Mutating a minibinder against an ABC-type dipeptide transporter

An arginine in a loop, beside a helix bearing several hydrophobic side chains, marks this site on an ABC-type dipeptide transporter from Enterobacteriaceae.

Target sequence, possibly one domain of the protein: MRRVRGADLAMIFQEPMTSLNPVFTIGEQIAESLRLHQGLGREEALRAAKRMLDQVRIPQAEEMLSRYPHQLSGGMRTRVMIAMALSCRPAGVDSR

Starting minibinder, 64 residues: PSPAEERAEIQRRMVELFARWLAAKERGDKRAMARIERALRRYRDKHPDAYQTIKELIEEHKAQ

Modelled complex:
Amino acid sequence: MRRVRGADLAMIFQEPMTSLNPVFTIGEQIAESLRLHQGLGREEALRAAKRMLDQVRIPQAEEMLSRYPHQLSGGMRTRVMIAMALSCRPAGVDSR
Amino acid sequence: PSPAEERAEIQRRMVELFARWLAAKERGDKRAMARIERALRRYRDKHPDAYQTIKELIEEHKAQ
């Protein structure tokens, strides 16, 4: 498996609103995106993943981190997909 | 061009607008926030589910 740089991985993750990876928890996916796109360490990425879910107003965000995509309701799925899309954006991509 | 592909593109554009709204709120730029909210309203009829979700998020952020 080839290693890719963080900026190149941002291009690879350009589909966040259409799918979540079913074999990972919500927390794993968001944290991995934050590590790749923002260079966060493991613990910092986990805290930031919770903050991303808080930004989309997921109640019980801490519990949601441990769930898999198939455990989401339709309304929760849309909010989580928005959080994932936000986490894939490089820092400072739009400062207008 | 399928209707599902059009809805996905609209949803993607709306999420980008929401990201810009969050950045504007962080810097206190209320004029930009209002401009982005107006731009989001143009998608209401084209993707009502995404619009309603993002509108609710904006209202929730303003209420805190």

All structures and binding effects here are computed and would need confirming by experiment.

At the start, binder helix 1 lies against target Met17, Ile82, Ala85, Leu86 and Arg89, while helix 3 meets target Gln55, Val56, Thr78, Arg79 and the loop arginine, Arg57. Each step makes one mutation in the working design, the best binder so far, and is compared with it.

Step 1. Binder Glu16, in helix 1, forms a salt bridge with target Arg89. Does p.Glu16Met improve recognition of the target? Prediction: No, recognition worsens greatly. The variant cannot be placed reliably on the target. Losing a negative charge beside the arginine may be responsible.

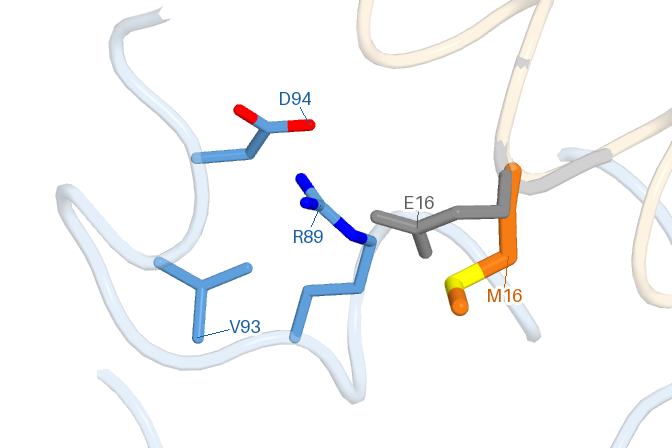
Binder p.Glu16Met laid onto the earlier pose, with the old side chain gray, the new one orange, and target Arg89, Val93 and Asp94 blue. These views use one predicted model apiece and draw its polar contacts as dashes; some don't hold up in repeat predictions, and the text doesn't count them.

Step 2. Binder Ala50, in helix 3, has no stable contact with the target. Does p.Ala50Thr make the binder stick better? Prediction: Yes, binding improves, and the mutation enters the working design. Thr50 just grazes target Thr78. The larger side chain may fill a little space, though so light a contact is a thin explanation.

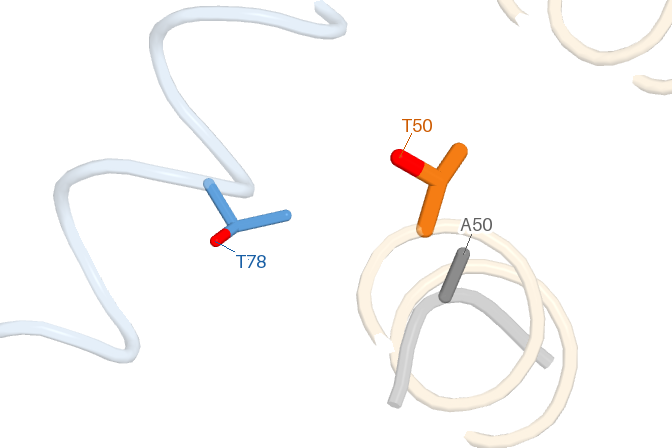
Binder p.Ala50Thr with target Thr78.

Step 3. Binder Glu26, in helix 1, makes no lasting target contact. Does p.Glu26Ala reduce binding? Prediction: No, binding holds, and the working design stays as it is. Ala26 is equally uninvolved. The salt bridge from binder Glu16 to target Arg89 disappears, suggesting that the bridge itself is dispensable.

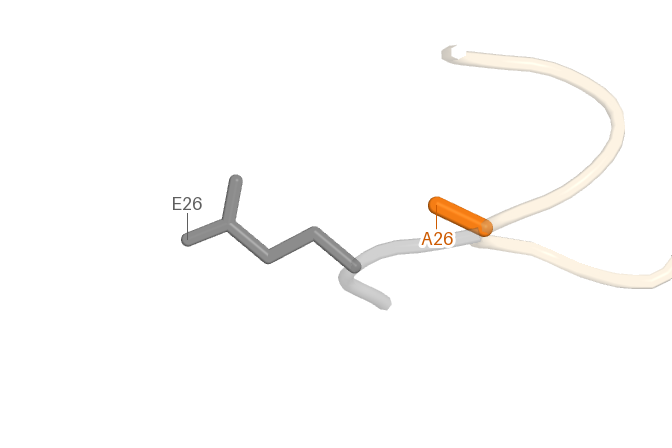
Binder p.Glu26Ala, with no target residue near enough to draw.

Step 4. In the working design, Val15 of helix 1 rests against target Ala85 and Leu86. Does p.Val15Trp improve recognition? Prediction: No, recognition is far worse. No dependable bound arrangement emerges. The bulky indole probably cannot fit where valine meets the target helix.

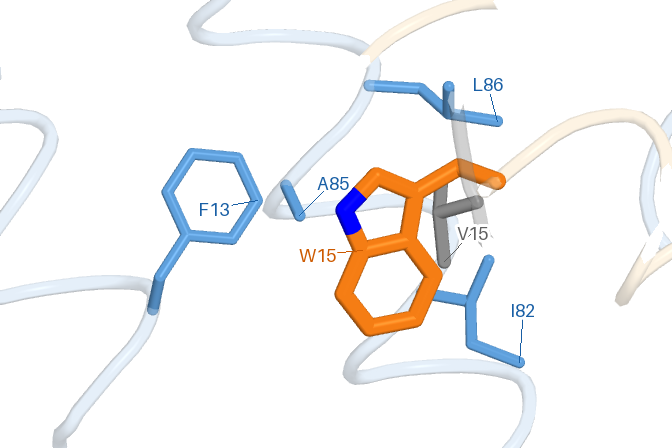
Binder p.Val15Trp with target Phe13, Ile82, Ala85 and Leu86.

Step 5. Binder His61, in helix 3, lies against target Gln55 and Arg57, hydrogen bonding to the Gln55 backbone and to Arg57. Would p.His61Leu give a firmer hold? Prediction: No, binding is much weaker. The binder shifts, and Leu61 only brushes Arg57. Leucine's side chain cannot form hydrogen bonds, which likely explains the loss.

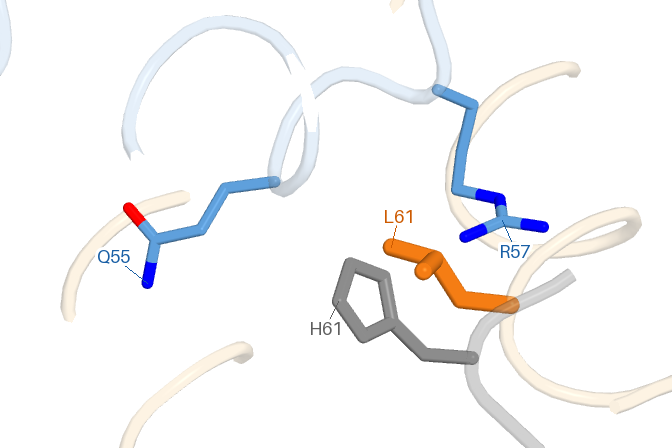
Binder p.His61Leu with target Gln55 and Arg57.

Step 6. The working design keeps His61 and its hydrogen bonds to target Gln55 and Arg57. Does p.His61Ser reduce binding? Prediction: Yes, sharply. The binder's placement becomes uncertain. Serine can hydrogen bond, but is probably too short to reach histidine's partners or replace the packing of its ring.

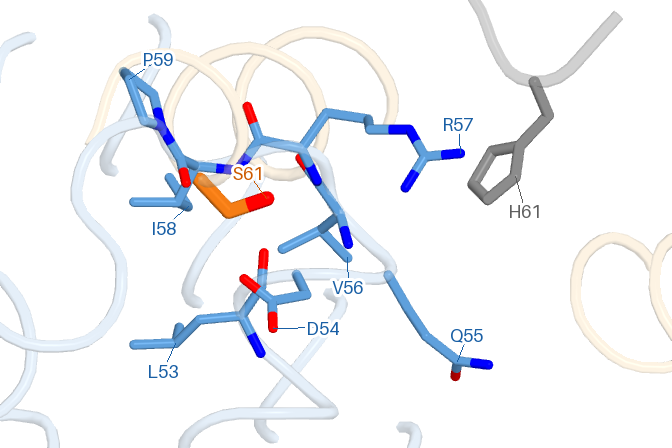
Binder p.His61Ser laid onto the earlier pose, with target residues including Gln55, Val56 and Arg57.

Step 7. Binder Arg27, in helix 1, makes glancing contact with target Arg96. Does p.Arg27Gln confer better recognition? Prediction: No, recognition is essentially unaffected, and Arg27 stays. The binder moves, and Gln27 has no stable target partner. This peripheral contact seems to matter little.

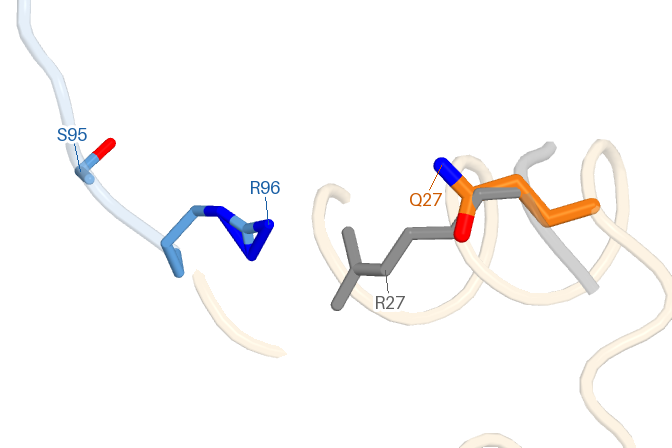
Binder p.Arg27Gln with target Ser95 and Arg96.

Step 8. Binder Val15 sits against target Ala85 and Leu86. Does p.Val15Ala help the binder stick? Prediction: No, binding weakens. The binder repositions, with Ala15 against target Ile82. Taken with the tryptophan result, this suggests that the space suits a medium-sized hydrophobic side chain, which alanine is too small to replace.

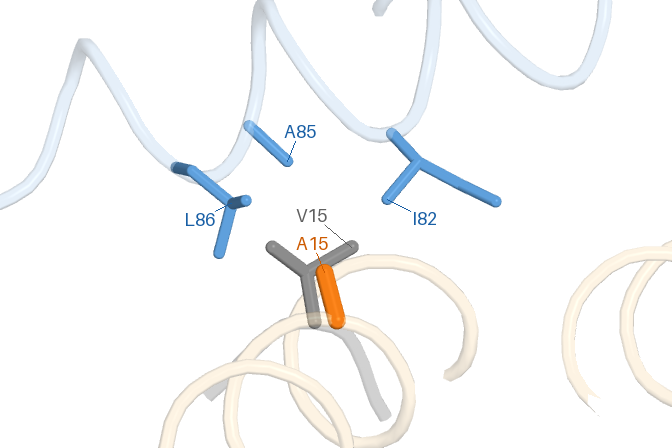
Binder p.Val15Ala with target Ile82, Ala85 and Leu86.

Step 9. Binder Ala19, in helix 1, touches target Arg89. Does p.Ala19Asn reduce binding? Prediction: Yes, binding declines. Asn19 lies against target Leu86 instead. A larger, polar amide is probably a poor match for that hydrophobic neighbor, which offers no side-chain hydrogen bond to replace those with water.

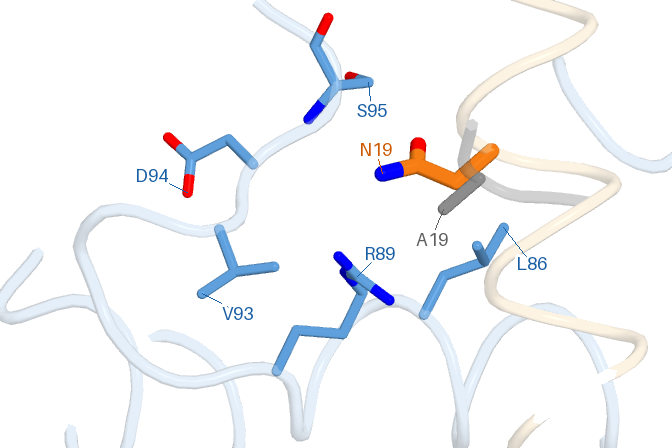
Binder p.Ala19Asn with target residues including Leu86 and Arg89.

Step 10. Binder Glu60, in helix 3, forms a salt bridge with target Arg79. Does p.Glu60Lys improve recognition? Prediction: No, recognition deteriorates severely. No convincing complex is found. The reversal would put a positive charge near target Arg79 and Arg57, likely turning attraction into repulsion.

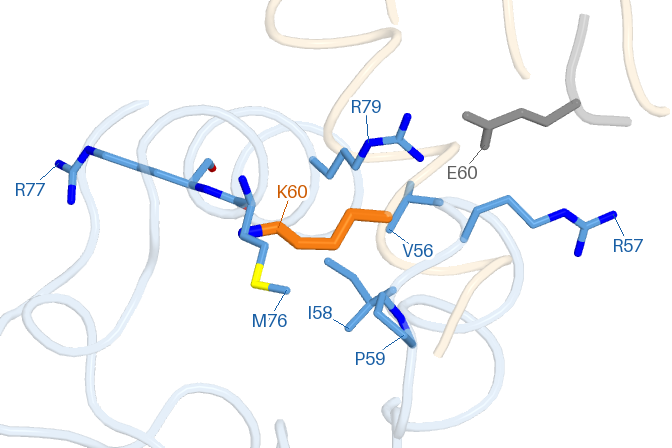
Binder p.Glu60Lys laid onto the earlier pose, with target residues including Arg57 and Arg79.

Step 11. Gln64, in the loop that ends the binder, hydrogen bonds to target Arg57. Would p.Gln64Val tighten binding? Prediction: No, binding loosens. The binder shifts, and Val64 keeps no steady hold on the target. A short, nonpolar side chain cannot supply the hydrogen bond, which may contribute.

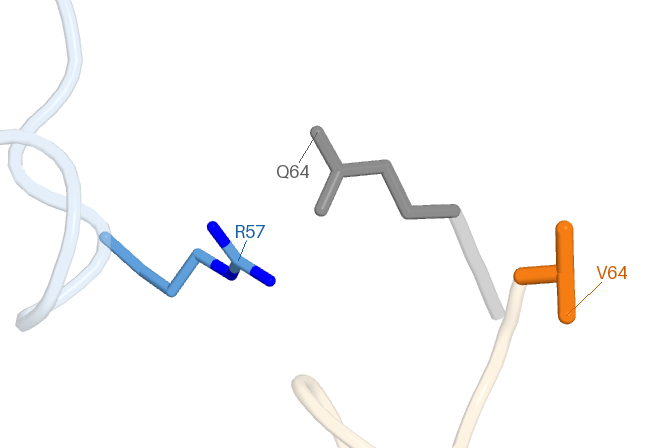
Binder p.Gln64Val with target Arg57.

Step 12. Binder His61 hydrogen bonds to target Arg57 and the backbone of target Gln55. Does p.His61Glu reduce binding? Prediction: Yes, by a wide margin. Although glutamate could in principle pair with arginine, the binder moves and Glu61 finds no lasting partner. Histidine's combination of ring shape and hydrogen bonding appears to be what all three replacements lack.

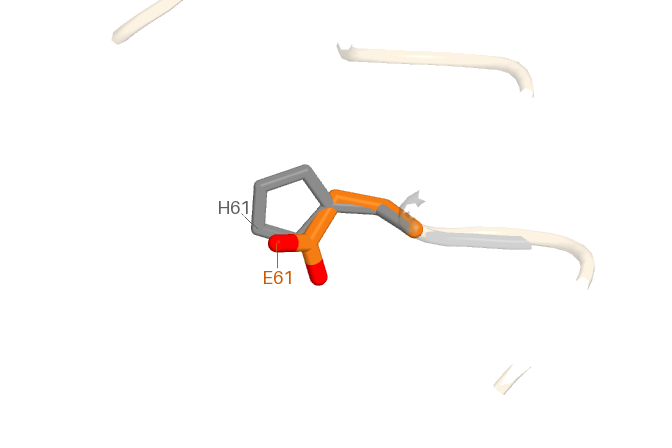
Binder p.His61Glu, with the old binder laid onto the new pose and no target residue near enough to draw.

Step 13. Binder Glu16 pairs its charge with target Arg89. Does p.Glu16Asp improve recognition? Prediction: Yes, recognition improves, and Asp16 joins Thr50 in the working design. Aspartate keeps the salt bridge with a side chain one carbon shorter. It retains the charge that methionine lacks and may give up less flexibility on binding, though the contacts alone do not explain the gain.

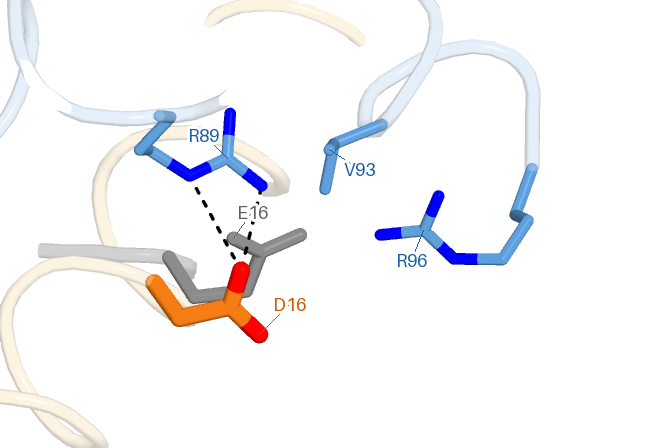
Binder p.Glu16Asp with target Arg89, Val93 and Arg96.

Step 14. Binder Ile54, in helix 3, lightly touches target Ile82. Does p.Ile54Arg make the binder stick better? Prediction: No, binding is far worse. The variant has no well-defined position on the target. A long, positive side chain is plausibly unwelcome near the target's hydrophobic Ile82 and positive Arg79.

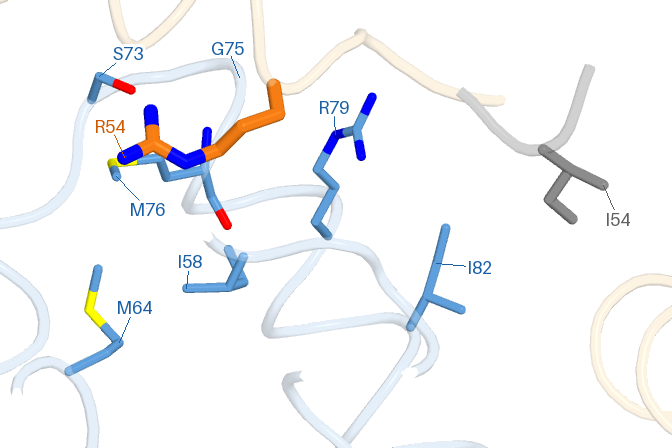
Binder p.Ile54Arg laid onto the earlier pose, with target residues including Met76, Arg79 and Ile82.

Step 15. Binder Phe18, in helix 1, presses against target Ile82 and Leu86. Does p.Phe18Ala reduce binding? Prediction: No, binding increases, and Ala18 is carried forward. It still meets Ile82, and the binder resettles. Binder Gln11 and Val15 gain contact with target Met81, and binder Ala19 with target Ala85. Meanwhile Val15 leaves target Ala85 and Leu86, and binder Asp16 loses its bridge to target Arg89. Removing the ring may let the two helices fit together better.

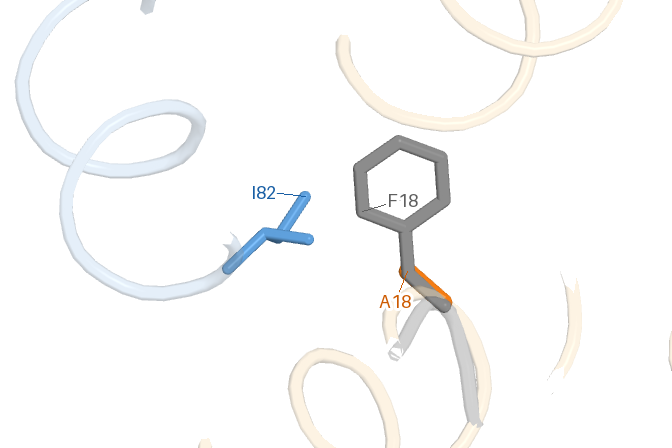
Binder p.Phe18Ala with target Ile82, the old binder laid onto the new pose.

Step 16. Binder Glu60 now rests on target Arg57 while keeping its salt bridge to target Arg79. Does p.Glu60Gln confer better recognition? Prediction: No, recognition is much poorer. The binder shifts, though Gln60 still touches Arg57 and hydrogen bonds to Arg79. Since glutamine is nearly the same shape as glutamate, this result and the lysine result both point to a need for negative charge.

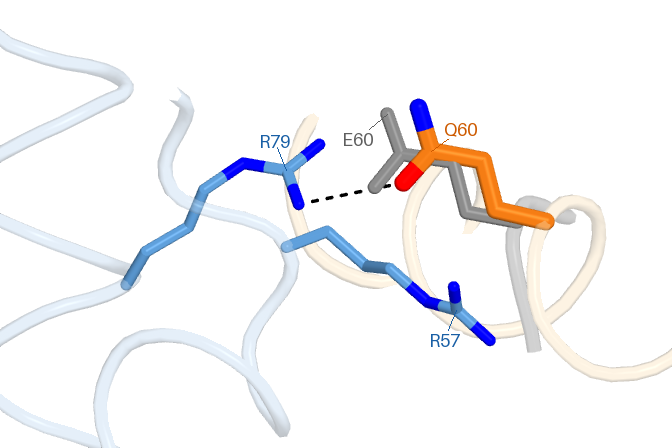
Binder p.Glu60Gln with target Arg57 and Arg79.

Step 17. Binder Ala19 now nestles against target Ala85 and Leu86. Would p.Ala19Ile strengthen the hold? Prediction: No, binding falls steeply. Ile19 touches both residues and also target Arg89, so lost contacts do not explain the fall. As with asparagine, extra bulk may keep the helices from seating closely.

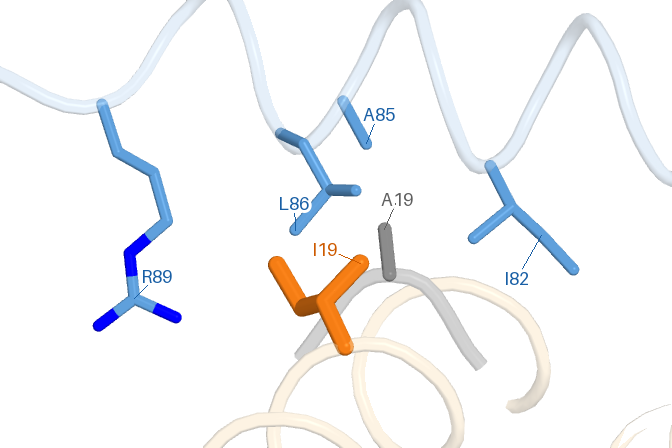
Binder p.Ala19Ile with target Ile82, Ala85, Leu86 and Arg89.

Step 18. Binder Glu9, in helix 1, has no regular target partner. Does p.Glu9Gln reduce binding? Prediction: No, binding stays about level, and Glu9 is retained. Gln9 also makes no stable contact, so the charge here probably has little bearing on the interface.

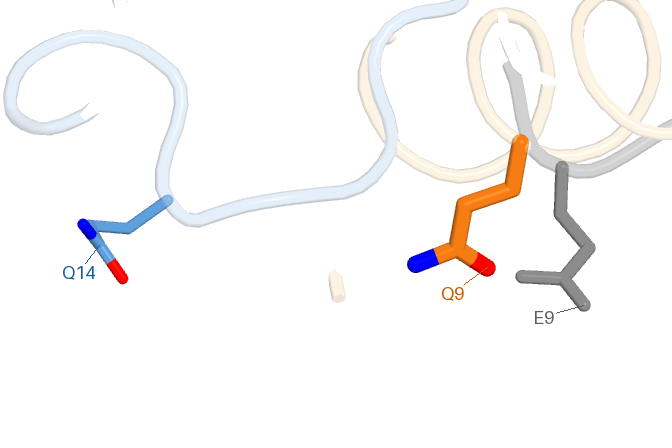
Binder p.Glu9Gln with target Gln14.

Step 19. Binder Gln64 now only skims target Arg57. Does p.Gln64Trp improve recognition? Prediction: No, recognition worsens. Trp64 makes similarly faint contact with Arg57, leaving the cause unclear. Together with the valine result, this may reflect a preference for a polar side chain at the binder's end.

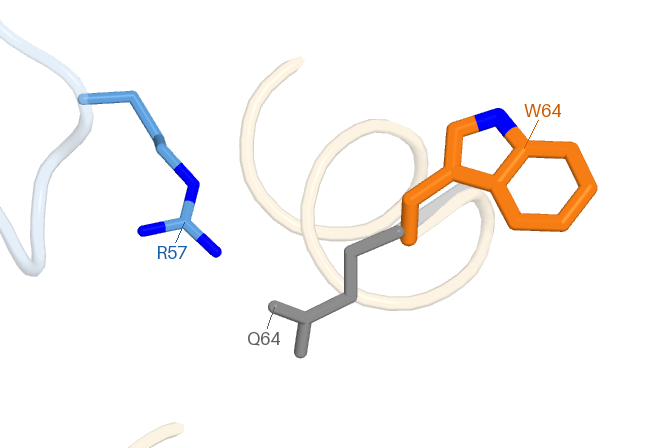
Binder p.Gln64Trp with target Arg57.

The best design overall combines p.Glu16Asp, p.Phe18Ala and p.Ala50Thr. It is predicted to bind far better than the starting design, and its interface is modelled with confidence.

Final sequence: PSPAEERAEIQRRMVDLAARWLAAKERGDKRAMARIERALRRYRDKHPDTYQTIKELIEEHKAQ

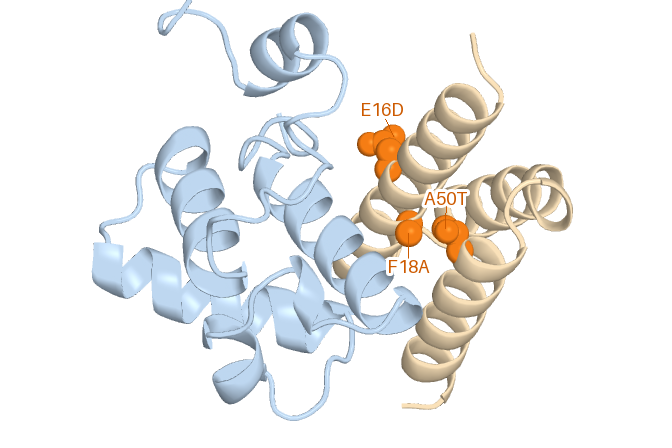
The whole final complex, with the target pale blue, the binder pale orange, and the side chains changed by p.Glu16Asp, p.Phe18Ala and p.Ala50Thr as orange spheres.

On binder helix 3, the predictions favor histidine at position 61, hydrogen bonding to target Gln55 and Arg57, and negatively charged glutamate at 60, paired with target Arg79. Threonine is preferred to alanine at 50, and glutamine to valine or tryptophan at the terminal position 64. Binder Thr53 and Leu57 add packing, as do Gln11 and Leu22 on helix 1, but these positions remain untested.

On helix 1, the predictions favor compact hydrophobic side chains against target Met81, Ile82, Ala85 and Leu86: valine at binder position 15 and alanine at 18 and 19. Aspartate does best of the residues tried at 16, even though its salt bridge is absent from the final complex. The mutations tried at binder positions 9, 26 and 27 matter little. For predicted binding, the things to avoid in the binder are added bulk at 15 or 19, alanine at 15, methionine at 16, arginine at 54, loss of the negative charge at 60, and replacement of His61.